# Nanobody mutations at the surface of a bacterial hydrolase

The target is a bacterial hydrolase, or possibly one domain of it: MSTSKNKNRPKVIAVDFDGTLCKFDFPKIGKQLKEHKELLKILINLKKKGHKLILWTNRGDNEKYPVLSQAIKWCSDKGLEFDAVNENLKNQKKISGYSPKIMADIYIDDKCLEFGNLNSQNNTLKFLKKL

The starting nanobody, numbered sequentially along its chain, is: QVQLVESGGGLVQAGGSLRLSCAASGRTSDLKAMAWFRQAPGKEREFVAAVFFTGGTFYADSVKGRFTISRDNAKNTVFLQMNSLKPEDTAVYYCAADTRYRSYNKAEKYDYWGQGTQVTVSS

Co-folded model of the target and the binder:
């Protein structure tokens, strides 16, 4: 039996918005398909269990196009609230200094290719070779 | 532990202007949003305007085009410039602040509140 330290510790999950929590329809917020709705429910439950959520999105804010804040409100109104938005968690700075990559244990993004085990590595390599 | 102090309220004639200020002090490094709400006697507290520290600003439909919310980044002070005031804008105006990334127009999503400042618009 592995140590409980790694198995049971809270995870930091970086979550994209457009194409992941809803259909891509930027700058508007797209409709949710069945799987988007299920993902949102699962993330709410994971946060209740003590996991931390980072919203990691290309959306930004300005006075004319506050599209990041609109996404935050949309999620909040549906019960999904994030511990950080487009930034690392406050207490999670890297030992080796600053990096623009968000530090998380898990990344959820519709534009990601999985590479974490041999099967996903093989599938991703096959996909990339066909480009 | 954030403290909010409003100022700038008062009596003004219809068509006039006022500028409200809200100064935040204490542990302000965690602030994500500040907002103005207002409450007339016998009515529910209603959303007026909000600013997210990411840069977004939002307004209730009843004040859009007349009110402007702005922020002094250096001092964690938020302002509400109120132009073309109407008697129906008469209310106690409350400053609110939130340290979490949440909805901007729901009073229950704001953990810190000021004492309120009276705005009275005479006809």
């Amino acid at each position: 039996m592995s140590t409980s330290k790694n198995k049971n510790r809270p995870k930091v999950i970086a979550v994209d918005f457009d194409g992941t929590l809803c259909k891509f329809d930027f700058p508007k917020i797209g409709k949710q398909l069945k799987e988007h709705k299920e993902l949102l429910k699962i993330l709410i439950n994971l946060k209740k269990k003590g996991h931390k959520l980072i919203l990691w999105t290309n959306r930004g804010d300005n006075e004319k196009y506050p599209v990041l804040s609109q996404a935050i409100k949309w999620c909040s109104d549906k019960g999904l609230e994030f511990d950080a938005v487009n930034e690392n968690l406050k207490n999670q700075k890297k030992i080796s200094g600053y990096s623009p990559k968000i530090m998380a244990d898990i990344y959820i993004d519709d534009k990601c290719l999985e590479f974490g085990n041999l099967n996903s590595q093989n599938n991703t390599l096959k996909f990339l070779k066909k480009l | 532990q954030v403290q909010l102090v409003e100022s700038g309220g008062g009596l003004v004639q219809a068509g006039g202007s006022l500028r409200l200020s809200c100064a935040a002090s204490g542990r302000t490094s965690d602030l994500k949003a500040m907002a103005w709400f207002r409450q007339a006697p016998g009515k529910e507290r209603e959303f007026v305007a909000a600013v997210f520290f990411t840069g977004g600003t939002f307004y209730a439909d009843s004040v859009k085009g007349r009110f402007t919310i702005s922020r002094d980044n250096a001092k964690n002070t938020v302002f509400l410039q109120m132009n073309s005031l109407k008697p129906e804008d008469t209310a106690v105006y409350y400053c609110a602040a939130d340290t979490r990334y949440r909805s901007y127009n729901k009073a229950e999503k704001y953990d810190y509140w000021g004492q309120g400042t009276q705005v009275t618009v005479s006809s």

All structures and binding effects described here are computed predictions, not measurements.

## CDR3 residues 101 to 105

The first candidate, R102N, is far inferior to the starting sequence by the score. The binder's Arg102 packs against Glu81 in a target loop, whereas the asparagine variant has no reliable predicted pose. A short, neutral amide probably lacks the reach and the charge that suit this acidic neighbor.

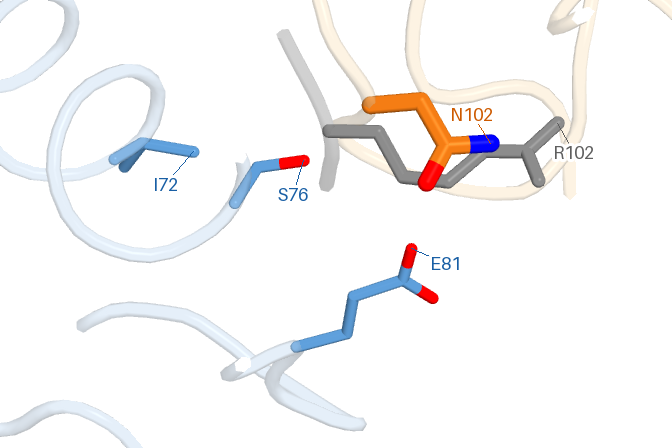
R102N near the target's Ile72, Ser76 and Glu81, with the old side chain in gray, the new one in orange and target residues in blue. In every panel, a dashed line is a polar contact in that particular model; some don't hold up in repeat predictions, and the text doesn't count them.

Y101H comes out far behind in the prediction. The binder's Tyr101 lies against the target's Ile72, Asp83, Ala84 and Val85 and hydrogen bonds to Glu87. With histidine, the model cannot place the nanobody confidently. The smaller, more polar ring may cover too little of this largely nonpolar patch.

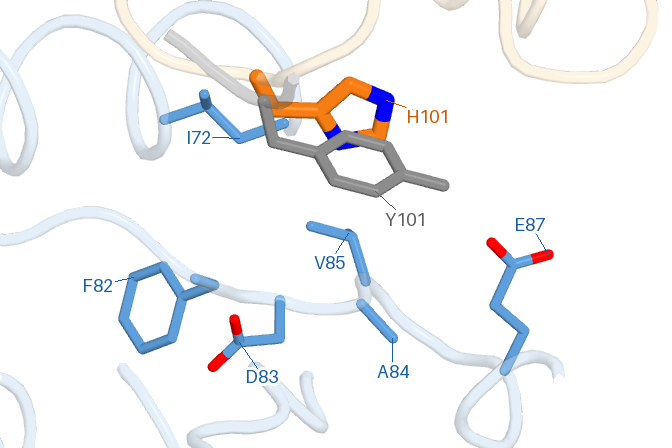
Y101H laid onto the parent's pose, with the target's Ile72, Phe82, Asp83, Ala84, Val85 and Glu87.

Y101W is superior by the score and becomes the parent sequence, the running best on which later candidates are built. Tryptophan keeps the packing on Ile72, Ala84 and Val85 but gives up Asp83 and the Glu87 hydrogen bond, suggesting that broad nonpolar coverage matters more here. Elsewhere, the binder's Phe58 gains packing on Gln70, its Thr54 loses a hydrogen bond to Ser69, and its Arg27 no longer sits near the like-charged Lys90.

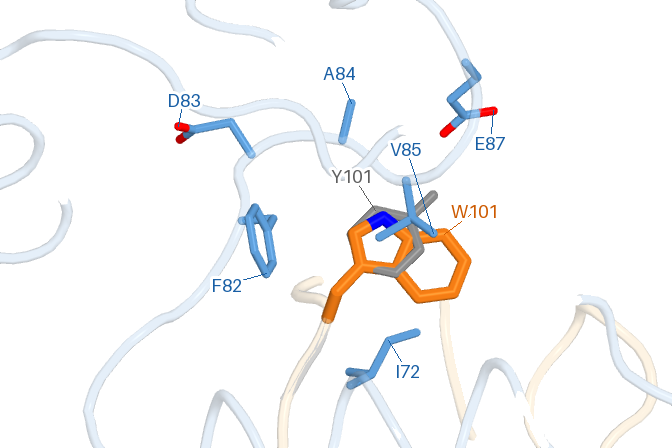
Y101W beside the target's Ile72, Phe82, Asp83, Ala84, Val85 and Glu87.

With N105D, the candidate comes out ahead in the prediction, and the mutation joins Y101W in the parent sequence. Asn105 hydrogen bonds to Lys73 on the target's helix, and aspartate turns this into a salt bridge. The binder's Ser103 also gains a hydrogen bond to that lysine. These gains apparently outweigh two new like-charge pairings: the binder's Asp105 with the target's Asp77, and the binder's Lys106 with Lys73.

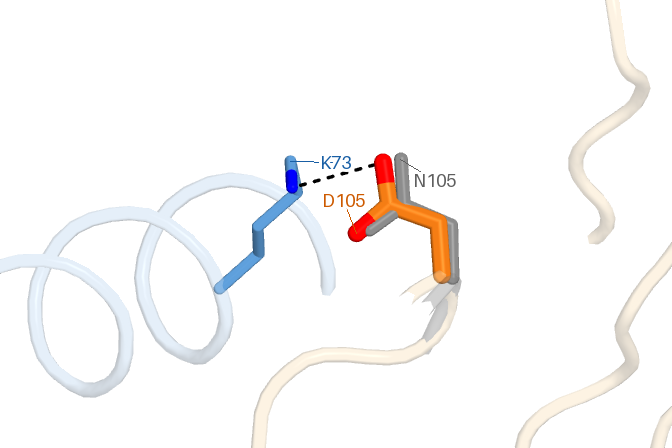
N105D next to the target's Lys73.

By the score, S103R is far inferior to this parent. The binder's Ser103 hydrogen bonds to Lys73 and Asp77 and makes a backbone hydrogen bond with Ser76, all on the helix. The arginine variant yields no trustworthy pose. Although arginine could in principle pair with Asp77, it is probably too large for a position so close to the target.

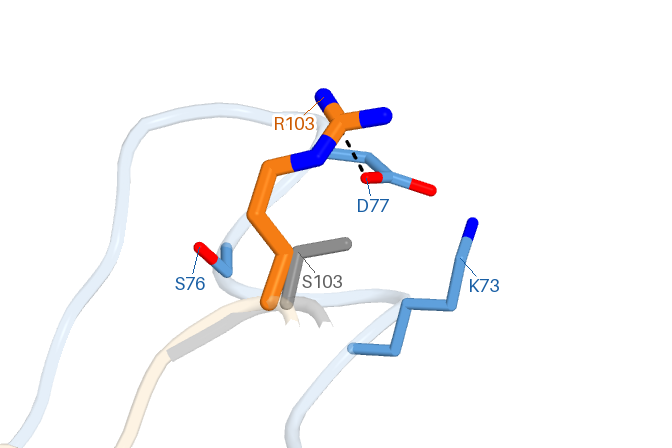
S103R with the target's Lys73, Ser76 and Asp77.

## CDR2 at Gly56

The prediction puts G56Q far behind. The binder's Gly56 only grazes the target's Asp61, Pro66 and Ser69, and glutamine leaves the docking uncertain. Such light contacts do not explain the result, though glycine may allow a backbone shape or a close approach that glutamine prevents.

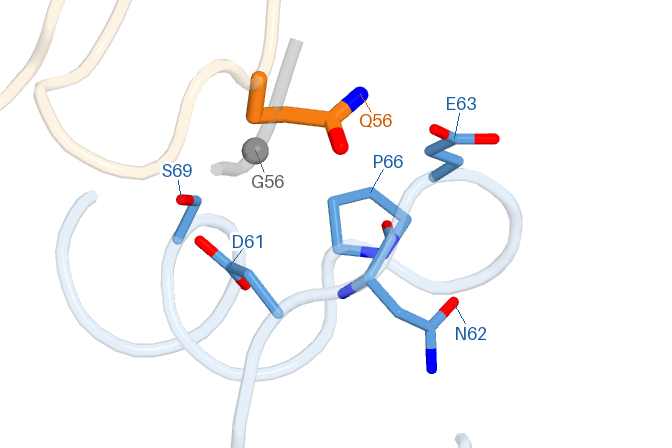
G56Q among the target's Asp61, Asn62, Glu63, Pro66 and Ser69.

## CDR3 along the target's helix

D105L is far inferior by the score. Leucine removes the binder's charge clash with Asp77 but also its salt bridge to Lys73, and no dependable pose emerges. A hydrocarbon side chain seems a poor partner for this charged surface.

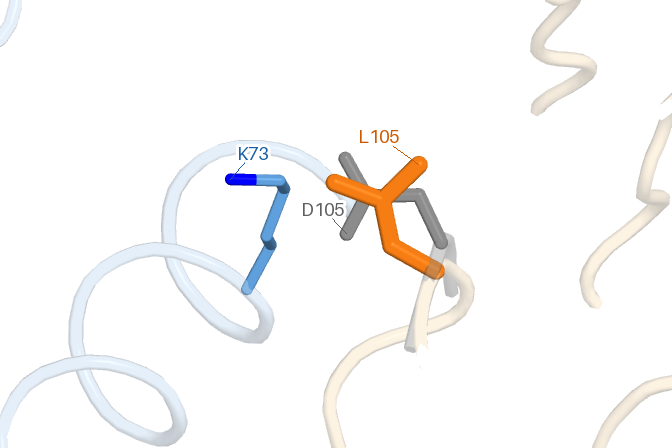
D105L beside the target's Lys73.

R102I comes out far behind the parent sequence in the prediction. Where the binder's arginine packs on Glu81, isoleucine merely brushes Ile72, Ser76 and Glu81. The binder's Phe58 also loses its packing on Gln70. A short, branched side chain appears unable to replace arginine's long reach.

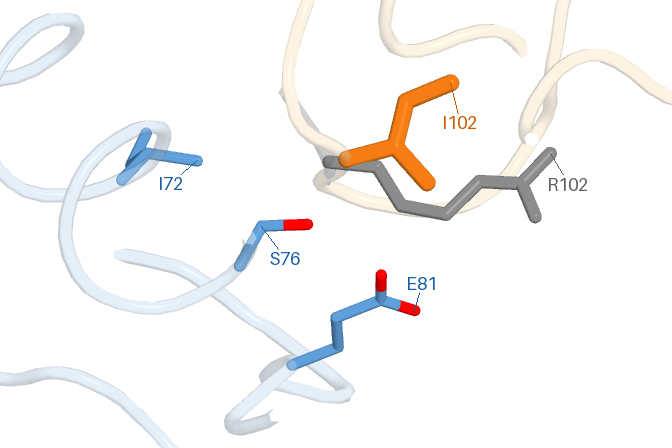
R102I near the target's Ile72, Ser76 and Glu81.

The score rates S103F far inferior. Phenylalanine packs on Lys73 and keeps the backbone bond to Ser76, but the hydrogen bonds to Lys73 and Asp77 disappear. The binder's Lys106 loses both its salt bridge to Asp77 and its proximity to Lys73. In CDR2, Thr54 and the Gly56 backbone gain hydrogen bonds to Ser69, while Phe58 trades Pro66 for Lys73. Such widespread changes suggest that the ring shifts the nanobody on the helix.

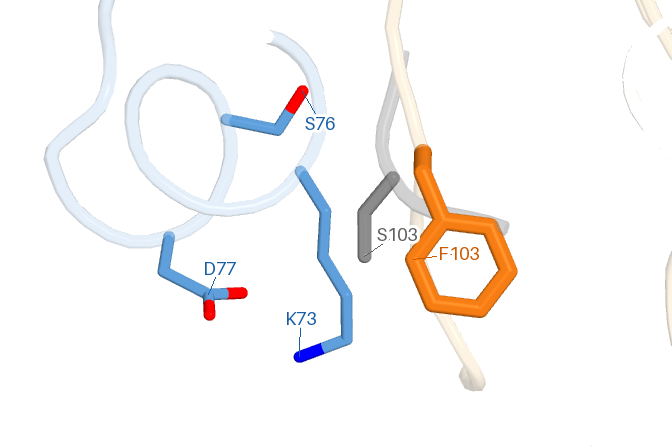
S103F with the target's Lys73, Ser76 and Asp77.

R102L falls far behind in the prediction. The binder's packing on Glu81 gives way to an uncertain pose. Taken with asparagine and isoleucine, leucine suggests that this position needs length, positive charge or both.

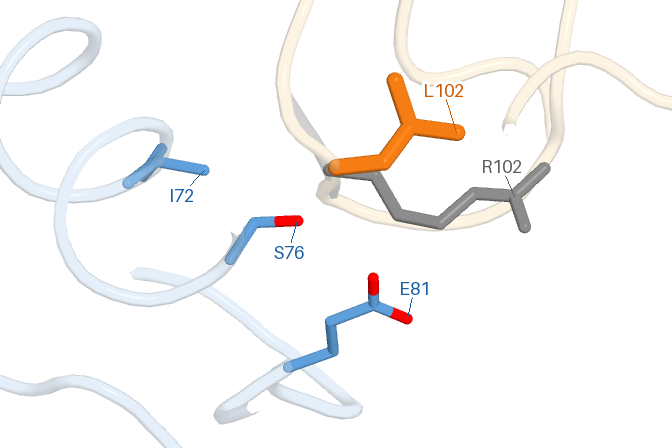
R102L near the target's Ile72, Ser76 and Glu81.

For S103Q, the result is far inferior by the score. Glutamine can form hydrogen bonds, yet the model finds no convincing pose to replace serine's network with Lys73, Ser76 and Asp77. Arginine, phenylalanine and glutamine differ in chemistry but are all larger than serine, so size is the likely shared problem.

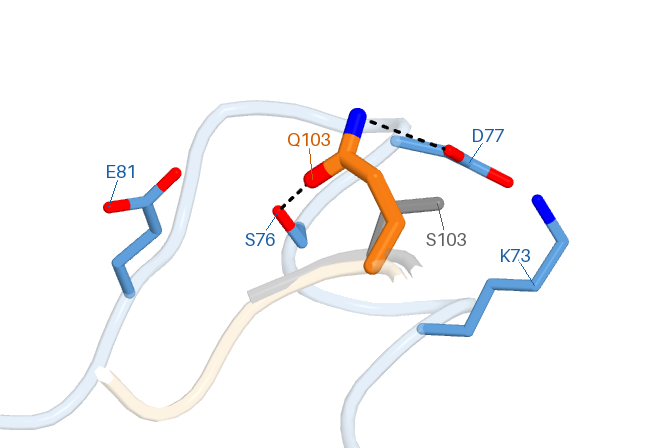
S103Q with the target's Lys73, Ser76, Asp77 and Glu81.

D105G lands far behind in the prediction. Glycine makes no lasting contact, so the salt bridge to Lys73 is gone. The binder's Ser103 loses its bond to Lys73, and its Lys106 moves away from both Lys73 and its salt-bridge partner Asp77. New links form from the binder's Thr54 to Ser69, its Gly56 backbone to Asp61 and its Arg100 to Glu81, but evidently do not compensate. Like leucine, glycine points to the value of aspartate's charge.

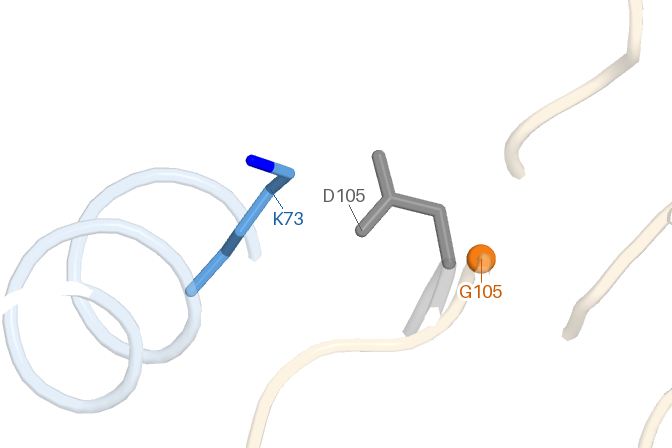
D105G beside the target's Lys73.

## CDR2 and the CDR3 contact with Glu81

F58Y is inferior by the score. The binder's Phe58 rests on the target's Pro66, Ser69 and Gln70, whereas tyrosine holds no consistent contact, although the binder's Ser103 gains packing on Lys73. The added hydroxyl may make the side chain too long to settle here.

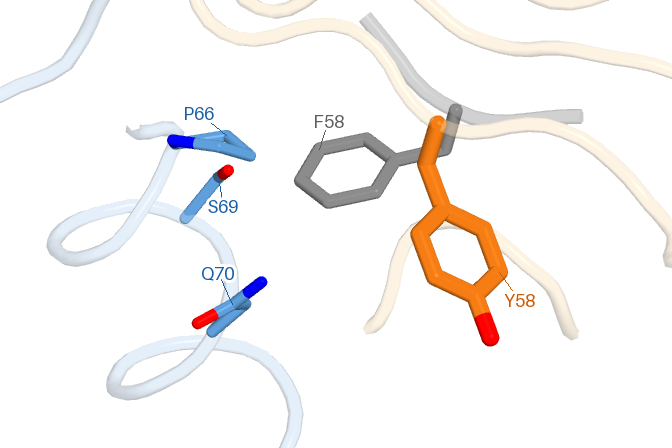
F58Y with the target's Pro66, Ser69 and Gln70.

K109R comes out far behind in the prediction. The binder's Lys109 forms a salt bridge with Glu81, but arginine loses it and only skims Ser76. The binder's Ser103 also exchanges its hydrogen bond to Lys73 for an additional one to Ser76. The charge is unchanged, so the bridge probably depends on lysine's shape.

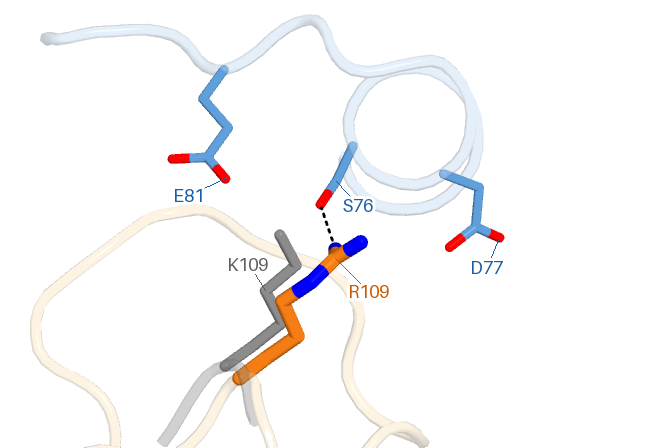
K109R near the target's Ser76, Asp77 and Glu81.

G55A is about level with the parent sequence by the score and is not carried forward. Both glycine and alanine make only glancing contact with the target's Asp61, Asn62 and Glu63. The methyl group seems to fit without adding anything useful.

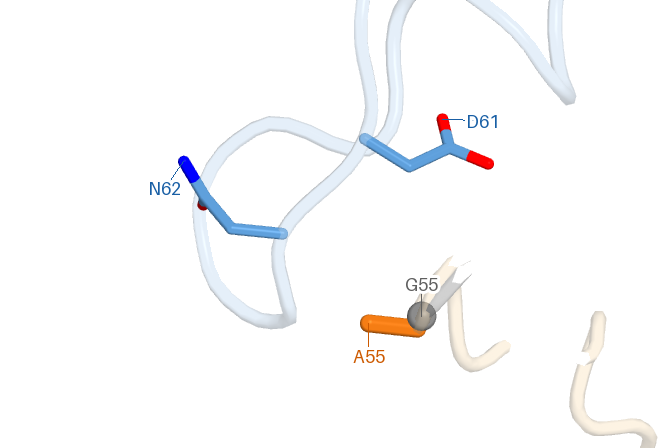
G55A beside the target's Asp61 and Asn62.

F58H comes out far ahead in the prediction and becomes the parent sequence. Histidine keeps the packing on Pro66, Ser69 and Gln70 and adds a hydrogen bond to Ser69. Unlike tyrosine, it carries its polar atoms within a compact ring, which likely suits this partly polar surface. The binder's Gly56 gains a backbone bond to Asp61, and its Ser103 and Asp105 gain packing on Lys73. The Ser103 hydrogen bond to Lys73 and the Lys106 salt bridge to Asp77 are lost.

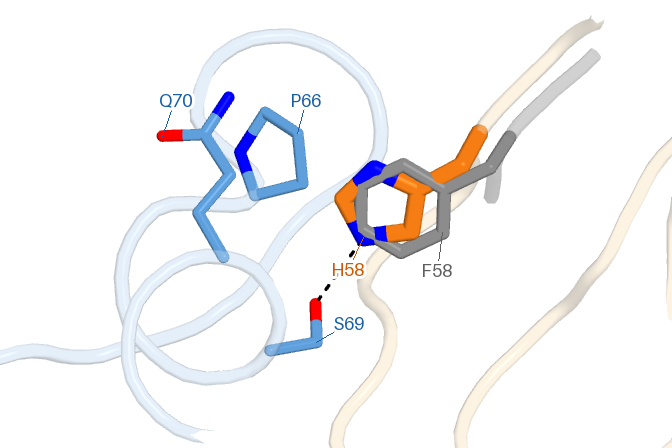
F58H with the target's Pro66, Ser69 and Gln70.

## The whole interface

The best design overall is F58H+Y101W+N105D, which is far superior to the starting nanobody by the score and has a confidently predicted interface.

Its sequence is: QVQLVESGGGLVQAGGSLRLSCAASGRTSDLKAMAWFRQAPGKEREFVAAVFFTGGTHYADSVKGRFTISRDNAKNTVFLQMNSLKPEDTAVYYCAADTRWRSYDKAEKYDYWGQGTQVTVSS

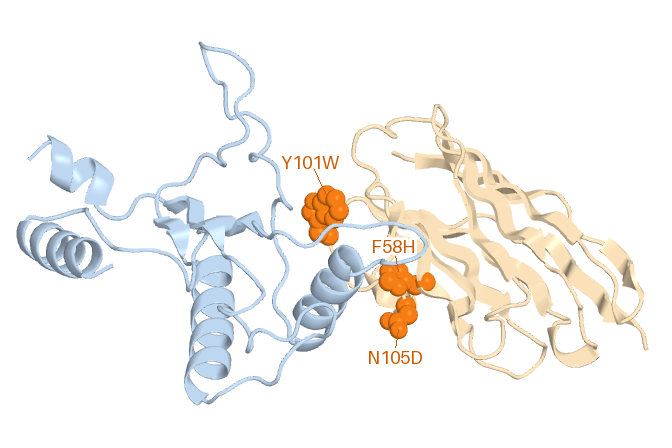
The final complex, with the target in pale blue, the binder in pale orange and the side chains that differ from the start as orange spheres.

The predictions favor a binder that holds the target's helix and its flanking loops with CDR2 and CDR3. In CDR3, they favor a large aromatic at 101 over Ile72, Ala84 and Val85, a small serine at 103 against Ser76 and Asp77, and an aspartate at 105 paired with Lys73. The target's Glu81 is best served by keeping the binder's Arg102 for packing and Lys109 for a salt bridge.

In CDR2, they favor a compact, hydrogen-bonding ring at 58 facing Ser69 and glycine at 56, while 55 tolerates glycine or alanine. Unmutated binder residues also support the modelled interface: Phe52 packs on Ser69 and Ile72, Thr54 meets Asp61 and Leu68, Tyr104 packs on Lys73, and Asp30 pairs with Lys90.

The predictions disfavor added bulk at 56 or 103, shorter neutral residues at 102, histidine at 101 and loss of the acid at 105. Even conservative swaps, tyrosine at 58 and arginine at 109, lower predicted binding, so this target appears to want the right shape as well as the right chemistry.